Engineer: The target is an integrase DNA-binding domain-containing protein from Pseudomonadota: MPLTDMEARAAKPREKEYKLTDVQGLYLLIKPSGSKRWYLKYRFAGKESRIALGAYPQVTLGKAREQRDSIKIMIRNGINPSKKREVEKQEAIAETLTFKKVARDWHASNKRWSEDH

The starting nanobody, numbered sequentially, is: QVQLQESGGGLVQAGGSLRLSCAASGHTFSAFLMGWFRQAPGKEREFVGAISFSGSILSYADSVKDRFTISRDNAKNTVYLEMNNLKPEDTAVYYCAARLFYYDSASSARNYAYWGQGTQVTVSS

Structure prediction before any mutation:
């Protein structure tokens, strides 16, 4: 049975961690702390693995399902999802540093303008 | 590798409308969550809105809600920003951005790996 948003929202922590299973490898892990996190269980190159998809409720059931579907496309095309996520994180860090430099250079070049206001 | 190119910017009178386009080249455009950001002189990049790869999940910054609409055409690998009732405060360089993984907020610029060059929108009073 597919997981419902009501079930995800109402889930209470227990003494041991447990899963609420959706479909196609997606599940919500509830820890004793009350933490709720999405995971996708998948197979790649003959090995079973899992990838974290973020915390409920910041990541909704709908977002988790969309992410599952996009990851399945990656796997179908021979792309390791965990490695691709790491590459994307590094690229995002690099872009953030570039934007900070541009903003600083722009701000410095406009300090005369700021002083007139 | 994904390359993004914005177009449609320009000068417009207050109260007017513009439609920005973001064309994606490279692989798997339909798999990306796409965001629009803007940066005015002397300010940090500001979230404008985002659209999931299916198009079914949309979010907008409060300042543009009900005036701006994001849509996508995955057959054309293009995302649009329709801006209505423009105000001088909307003047900025507008950027489209893309990310593959959704596990945190769509509004945080630091989580987008791929960015366009930007297009200038100037709203005169």
């Amino acid at each position: 049975m597919p997981l419902t948003d009501m079930e995800a929202r109402a889930a209470k922590p227990r003494e041991k961690e447990y899963k609420l299973t959706d479909v196609q490898g997606l599940y919500l892990l509830i820890k004793p702390s009350g933490s709720k996190r999405w995971y996708l269980k998948y197979r790649f190159a003959g090995k079973e693995s899992r990838i974290a998809l973020g915390a409920y409720p910041q990541v909704t059931l709908g977002k988790a399902r969309e992410q599952r579907d996009s990851i399945k496309i990656m796997i179908r095309n021979g792309i390791n999802p965990s490695k691709k996520r790491e590459v994307e994180k590094q690229e995002a860090i690099a872009e953030t540093l570039t934007f900070k430099k541009v903003a600083r250079d722009w701000h410095a070049s406009n300090k005369r303008w700021s002083e007139d206001h | 590798q994904v390359q993004l190119q914005e177009s449609g910017g320009g000068l417009v009178q207050a109260g007017g409308s513009l439609r920005l386009s973001c064309a994606a080249s490279g692989h798997t455009f339909s798999a990306f969550l796409m965001g629009w950001f803007r940066q005015a002189p002397g300010k940090e990049r500001e979230f404008v809105g985002a659209i999931s790869f299916s198009g079914s999940i949309l979010s907008y910054a409060d300042s543009v809600k009900d005036r701006f609409t994001i849509s996508r055409d995955n057959a054309k690998n293009t995302v649009y920003l329709e801006m209505n009732n423009l105000k001088p405060e909307d003047t900025a360089v507008y950027y489209c951005a893309a990310r593959l993984f959704y596990y945190d907020s769509a509004s945080s610029a630091r989580n987008y790996a791929y960015w366009g060059q930007g297009t200038q929108v100037t709203v005169s009073s």

Analyst: All structures and outcomes here are computed predictions, not experimental measurements.

Engineer: What does F101L do in the binder's CDR3?

Analyst: The modelled interface deteriorates sharply. F101 nestles among target Q67, I71, M74, K84 and R85, and with leucine no reliable pose emerges. The smaller side chain probably fills that space less well than the ring.

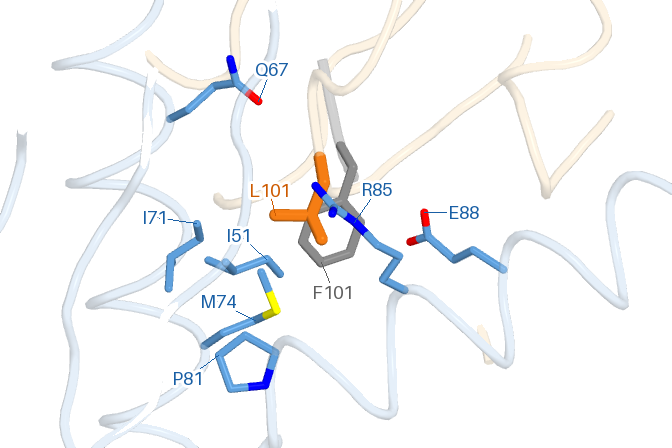
F101L near target Q67, I71, M74 and R85, with the old side chain gray, the new one orange and target residues blue. Throughout, dashed lines are the polar contacts of just the one model drawn; the description keeps to bonds found in a majority of the models.

Engineer: And A31L/S107P, in CDR1 and CDR3?

Analyst: This is expected to be a stronger binder and becomes the incumbent. Leucine keeps alanine's contact with target S70 and also reaches I73, while binder F53 settles against Q67 and S70. Position 107 makes no lasting contact either way. Added hydrophobic contact may help, but neither change is tested alone.

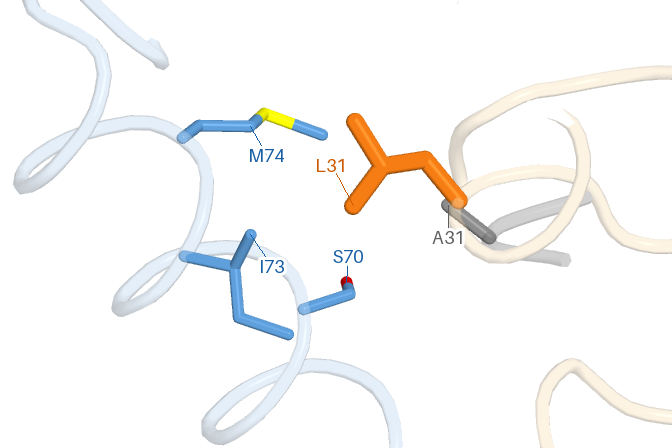
A31L beside target S70, I73 and M74.

Engineer: How does S54D/Y103Q fare, in CDR2 and CDR3?

Analyst: It is expected to be a much weaker binder, with no dependable placement. In the incumbent, S54 hydrogen-bonds to target E66, while Y103 bonds to E88 and rests against K89. Aspartate may repel E66, and glutamine lacks the ring, so either could be responsible.

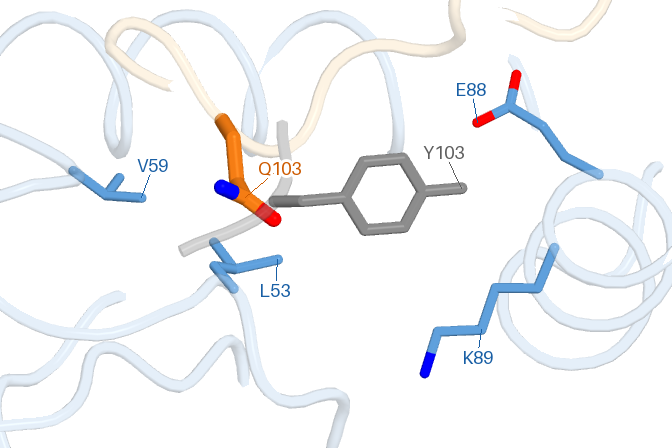
Y103Q laid onto the earlier design's pose, near target E88 and K89.

Engineer: What about S56G in CDR2?

Analyst: The modelled interface deteriorates. Glycine removes a hydroxyl that bonds to target E66, and binder S52 and F53 lose their bonds to it too. That suggests these interactions support one another.

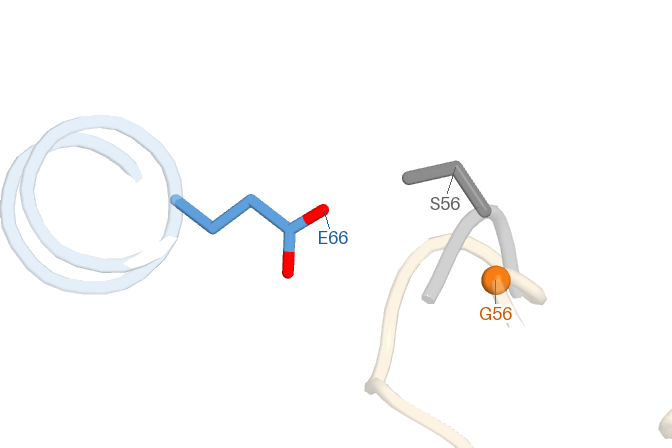
S56G beside target E66.

Engineer: What happens with D104V/R110K in CDR3?

Analyst: A far weaker binder is expected, and its position is uncertain. Binder D104 forms a salt bridge with target R37 and lies against G54 and A55, while R110 touches target T96. Valine's missing charge is a plausible cause, though the lysine may contribute.

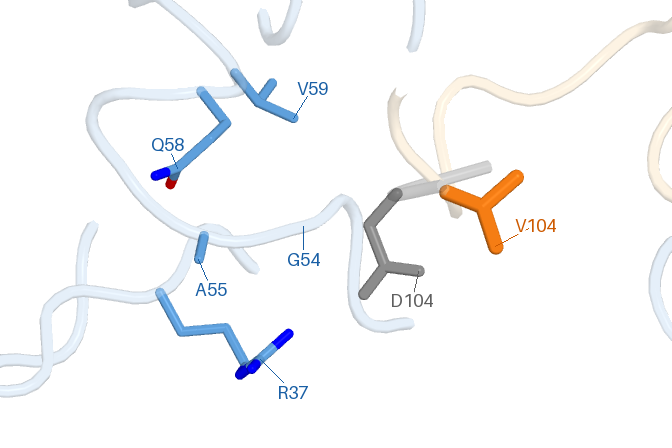
D104V near target R37, G54 and A55.

Engineer: And L31V, in CDR1?

Analyst: The modelled interface is about as good, so the incumbent keeps leucine. Valine retains target I73 but loses S70, suggesting that a shorter hydrophobic side chain suffices.

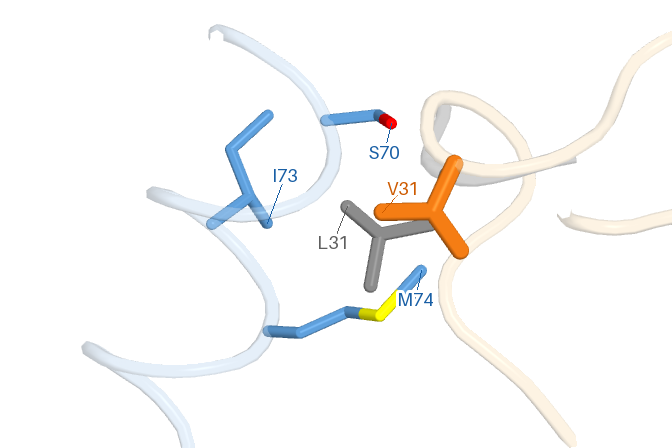
L31V beside target S70, I73 and M74.

Engineer: What comes of Y102K in CDR3?

Analyst: The modelled interface deteriorates severely. Tyrosine lies against target K63 and Q67, with a backbone hydrogen bond to Q67. Lysine yields no convincing pose, perhaps because it trades the ring for a positive charge near K63.

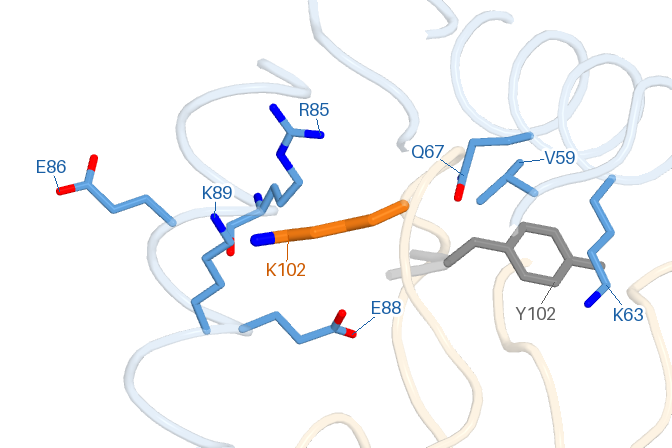
Y102K laid onto the earlier design's pose, near target K63 and Q67.

Engineer: How about H27A/F101N, in CDR1 and CDR3?

Analyst: This design is expected to be a much weaker binder and cannot be placed reliably. Binder H27 only grazes target K84, whereas F101 is well surrounded. I suspect the small, polar asparagine suits target I71 and M74 poorly, but the changes are not separated.

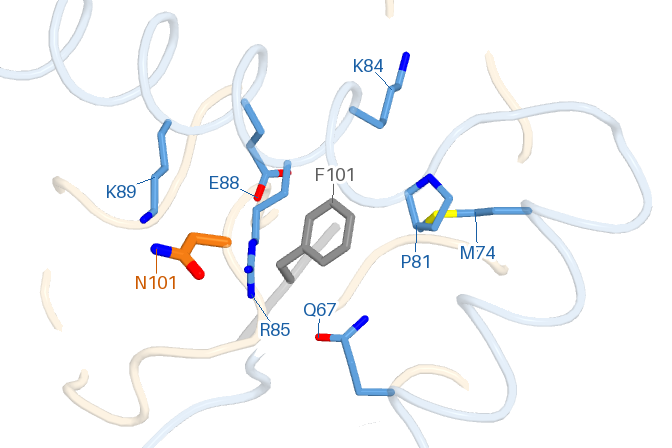
F101N laid onto the earlier design's pose, near target Q67, M74, K84 and R85.

Engineer: What does F53R/Y102D do, across CDR2 and CDR3?

Analyst: The modelled interface deteriorates. Arginine gains a salt bridge to target E66 but loses phenylalanine's contact with Q67. Aspartate puts a negative charge near E66, and binder S52, S54 and S56 all lose their bonds to it. The new bridge apparently cannot compensate.

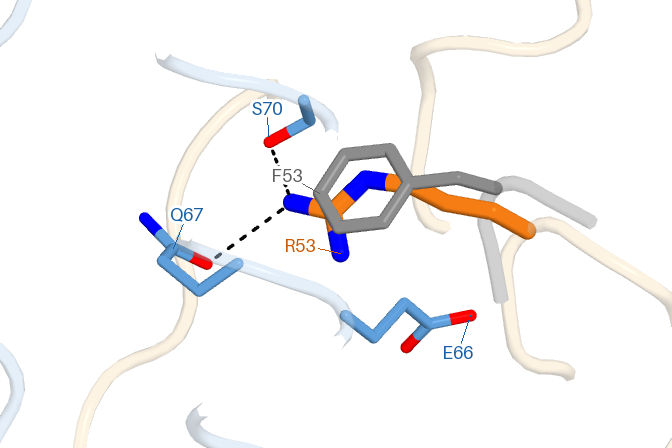
F53R beside target E66, Q67 and S70.

Engineer: And F53N/L100W, in the same loops?

Analyst: Expect a far weaker binder, without a settled pose. In the incumbent, F53 covers target E66, Q67 and S70, and L100 meets M74, K84 and E88. Tryptophan may be too bulky, or asparagine may give up too much contact.

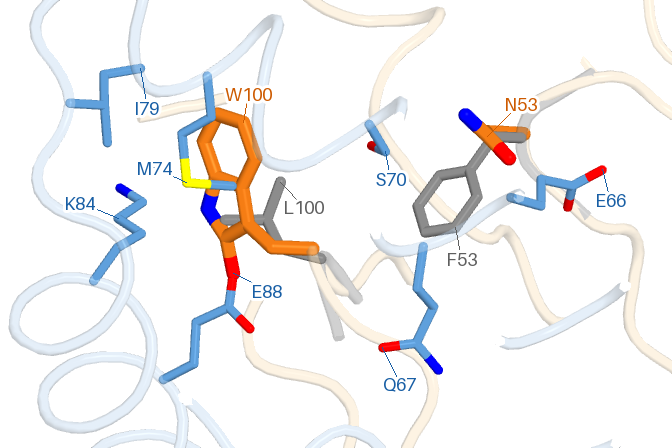
L100W and F53N with target E66, Q67, S70, M74, K84 and E88.

Engineer: Where does F101K/Y112I in CDR3 lead?

Analyst: The modelled interface deteriorates greatly, leaving no trustworthy arrangement. Binder Y112 merely brushes target A92. Replacing F101 with a charged residue beside target I71 and M74 seems the likelier cause, though it is not isolated.

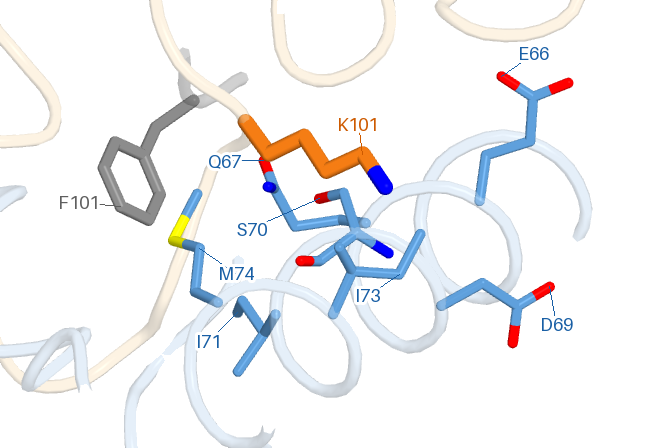
F101K laid onto the earlier design's pose, near target Q67, I71 and M74.

Engineer: What about N111L in CDR3?

Analyst: The modelled interface improves, making this the incumbent. Both side chains only skim target A92, so local contacts do not explain it. Elsewhere, binder Y103 regains target R85, and binder D104 and S105 gain backbone hydrogen bonds with Q58, possibly through a shift in the loop.

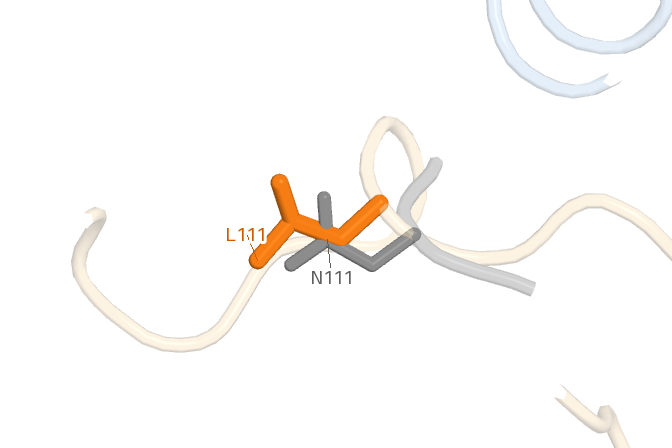
N111L, with no target residue close enough to draw.

Engineer: How does Y102E fare?

Analyst: It is expected to be a much weaker binder. Glutamate forms a salt bridge with target K63 and keeps the backbone bond to Q67, but no longer lies against Q67. Binder F53 also loses that contact and its bond to E66. Charge pairing seems a poor substitute for the ring.

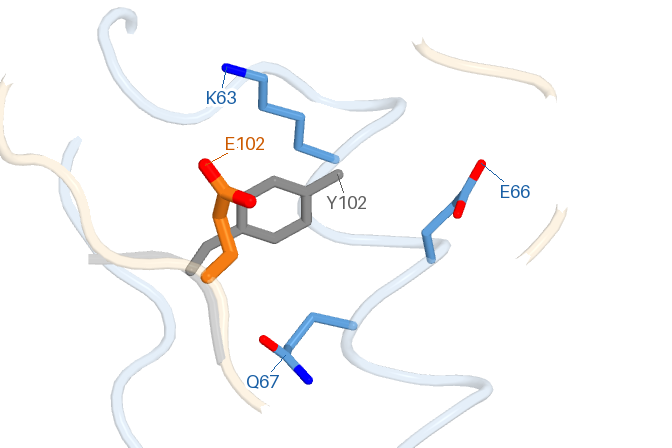
Y102E beside target K63, E66 and Q67.

Engineer: And L100A?

Analyst: Predicted binding is essentially unchanged, and the incumbent stays. Alanine gives up leucine's contacts with target M74 and K84 but keeps the backbone bonds to Q67 and E88, so the bulk appears dispensable.

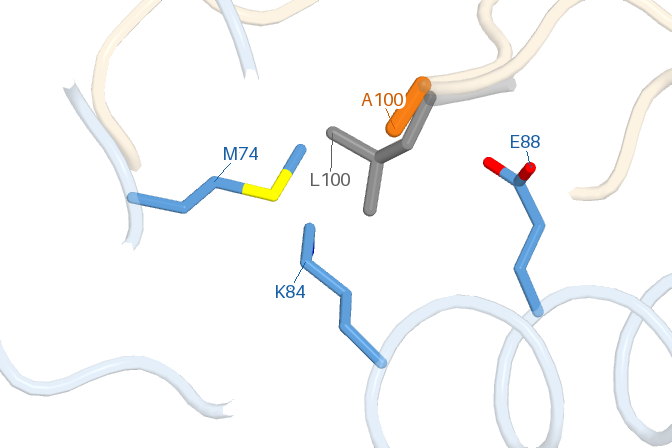
L100A near target M74, K84 and E88.

Engineer: What does L100S do?

Analyst: This design is expected to be a stronger binder and becomes the incumbent. Serine also gives up target M74 and K84 and keeps the backbone bonds, but its hydroxyl adds a bond to E88. Alanine cannot make that bond, so it plausibly explains the gain, even though binder F101 loses its backbone bond to E88.

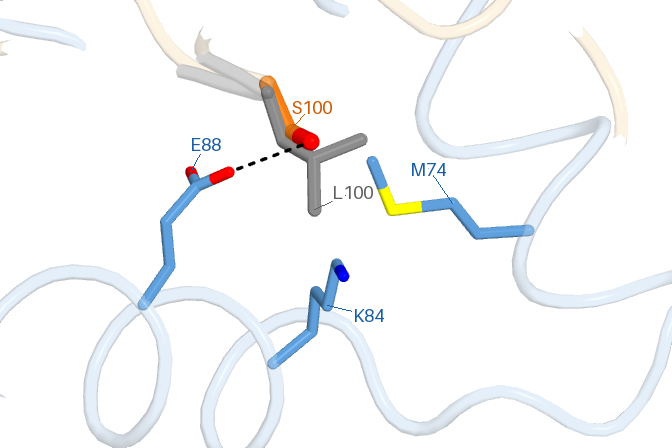
L100S near target M74, K84 and E88.

Engineer: Which design is best overall?

Analyst: The one carrying A31L/L100S/S107P/N111L, expected to be a far stronger binder than the start: QVQLQESGGGLVQAGGSLRLSCAASGHTFSLFLMGWFRQAPGKEREFVGAISFSGSILSYADSVKDRFTISRDNAKNTVYLEMNNLKPEDTAVYYCAARSFYYDSAPSARLYAYWGQGTQVTVSS

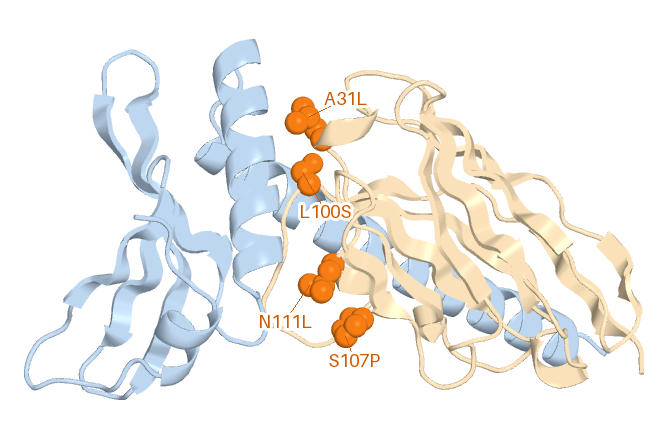
The final complex, with the target pale blue, the binder pale orange and side chains that differ from the start as orange spheres.

Engineer: What does this target want from a binder?

Analyst: The predictions favor aromatic rings in CDR3: F101 against target Q67, I71, M74, K84 and R85, and Y102 beside K63. They also favor small hydroxyl side chains at the target's helical glutamates, with binder S52, S54 and S56 around E66, and S100 at E88. Leucine or valine suits position 31 near target I73, and leucine is preferred at 111 for unclear reasons. Binder F53, Y103 and D104, which pairs with target R37, look worth keeping, though that evidence comes from paired changes.

They argue against shrinking F101, putting either charge at 102 or removing the hydroxyl at 56, and, less certainly, against acidic side chains near target E66 or tryptophan at binder position 100.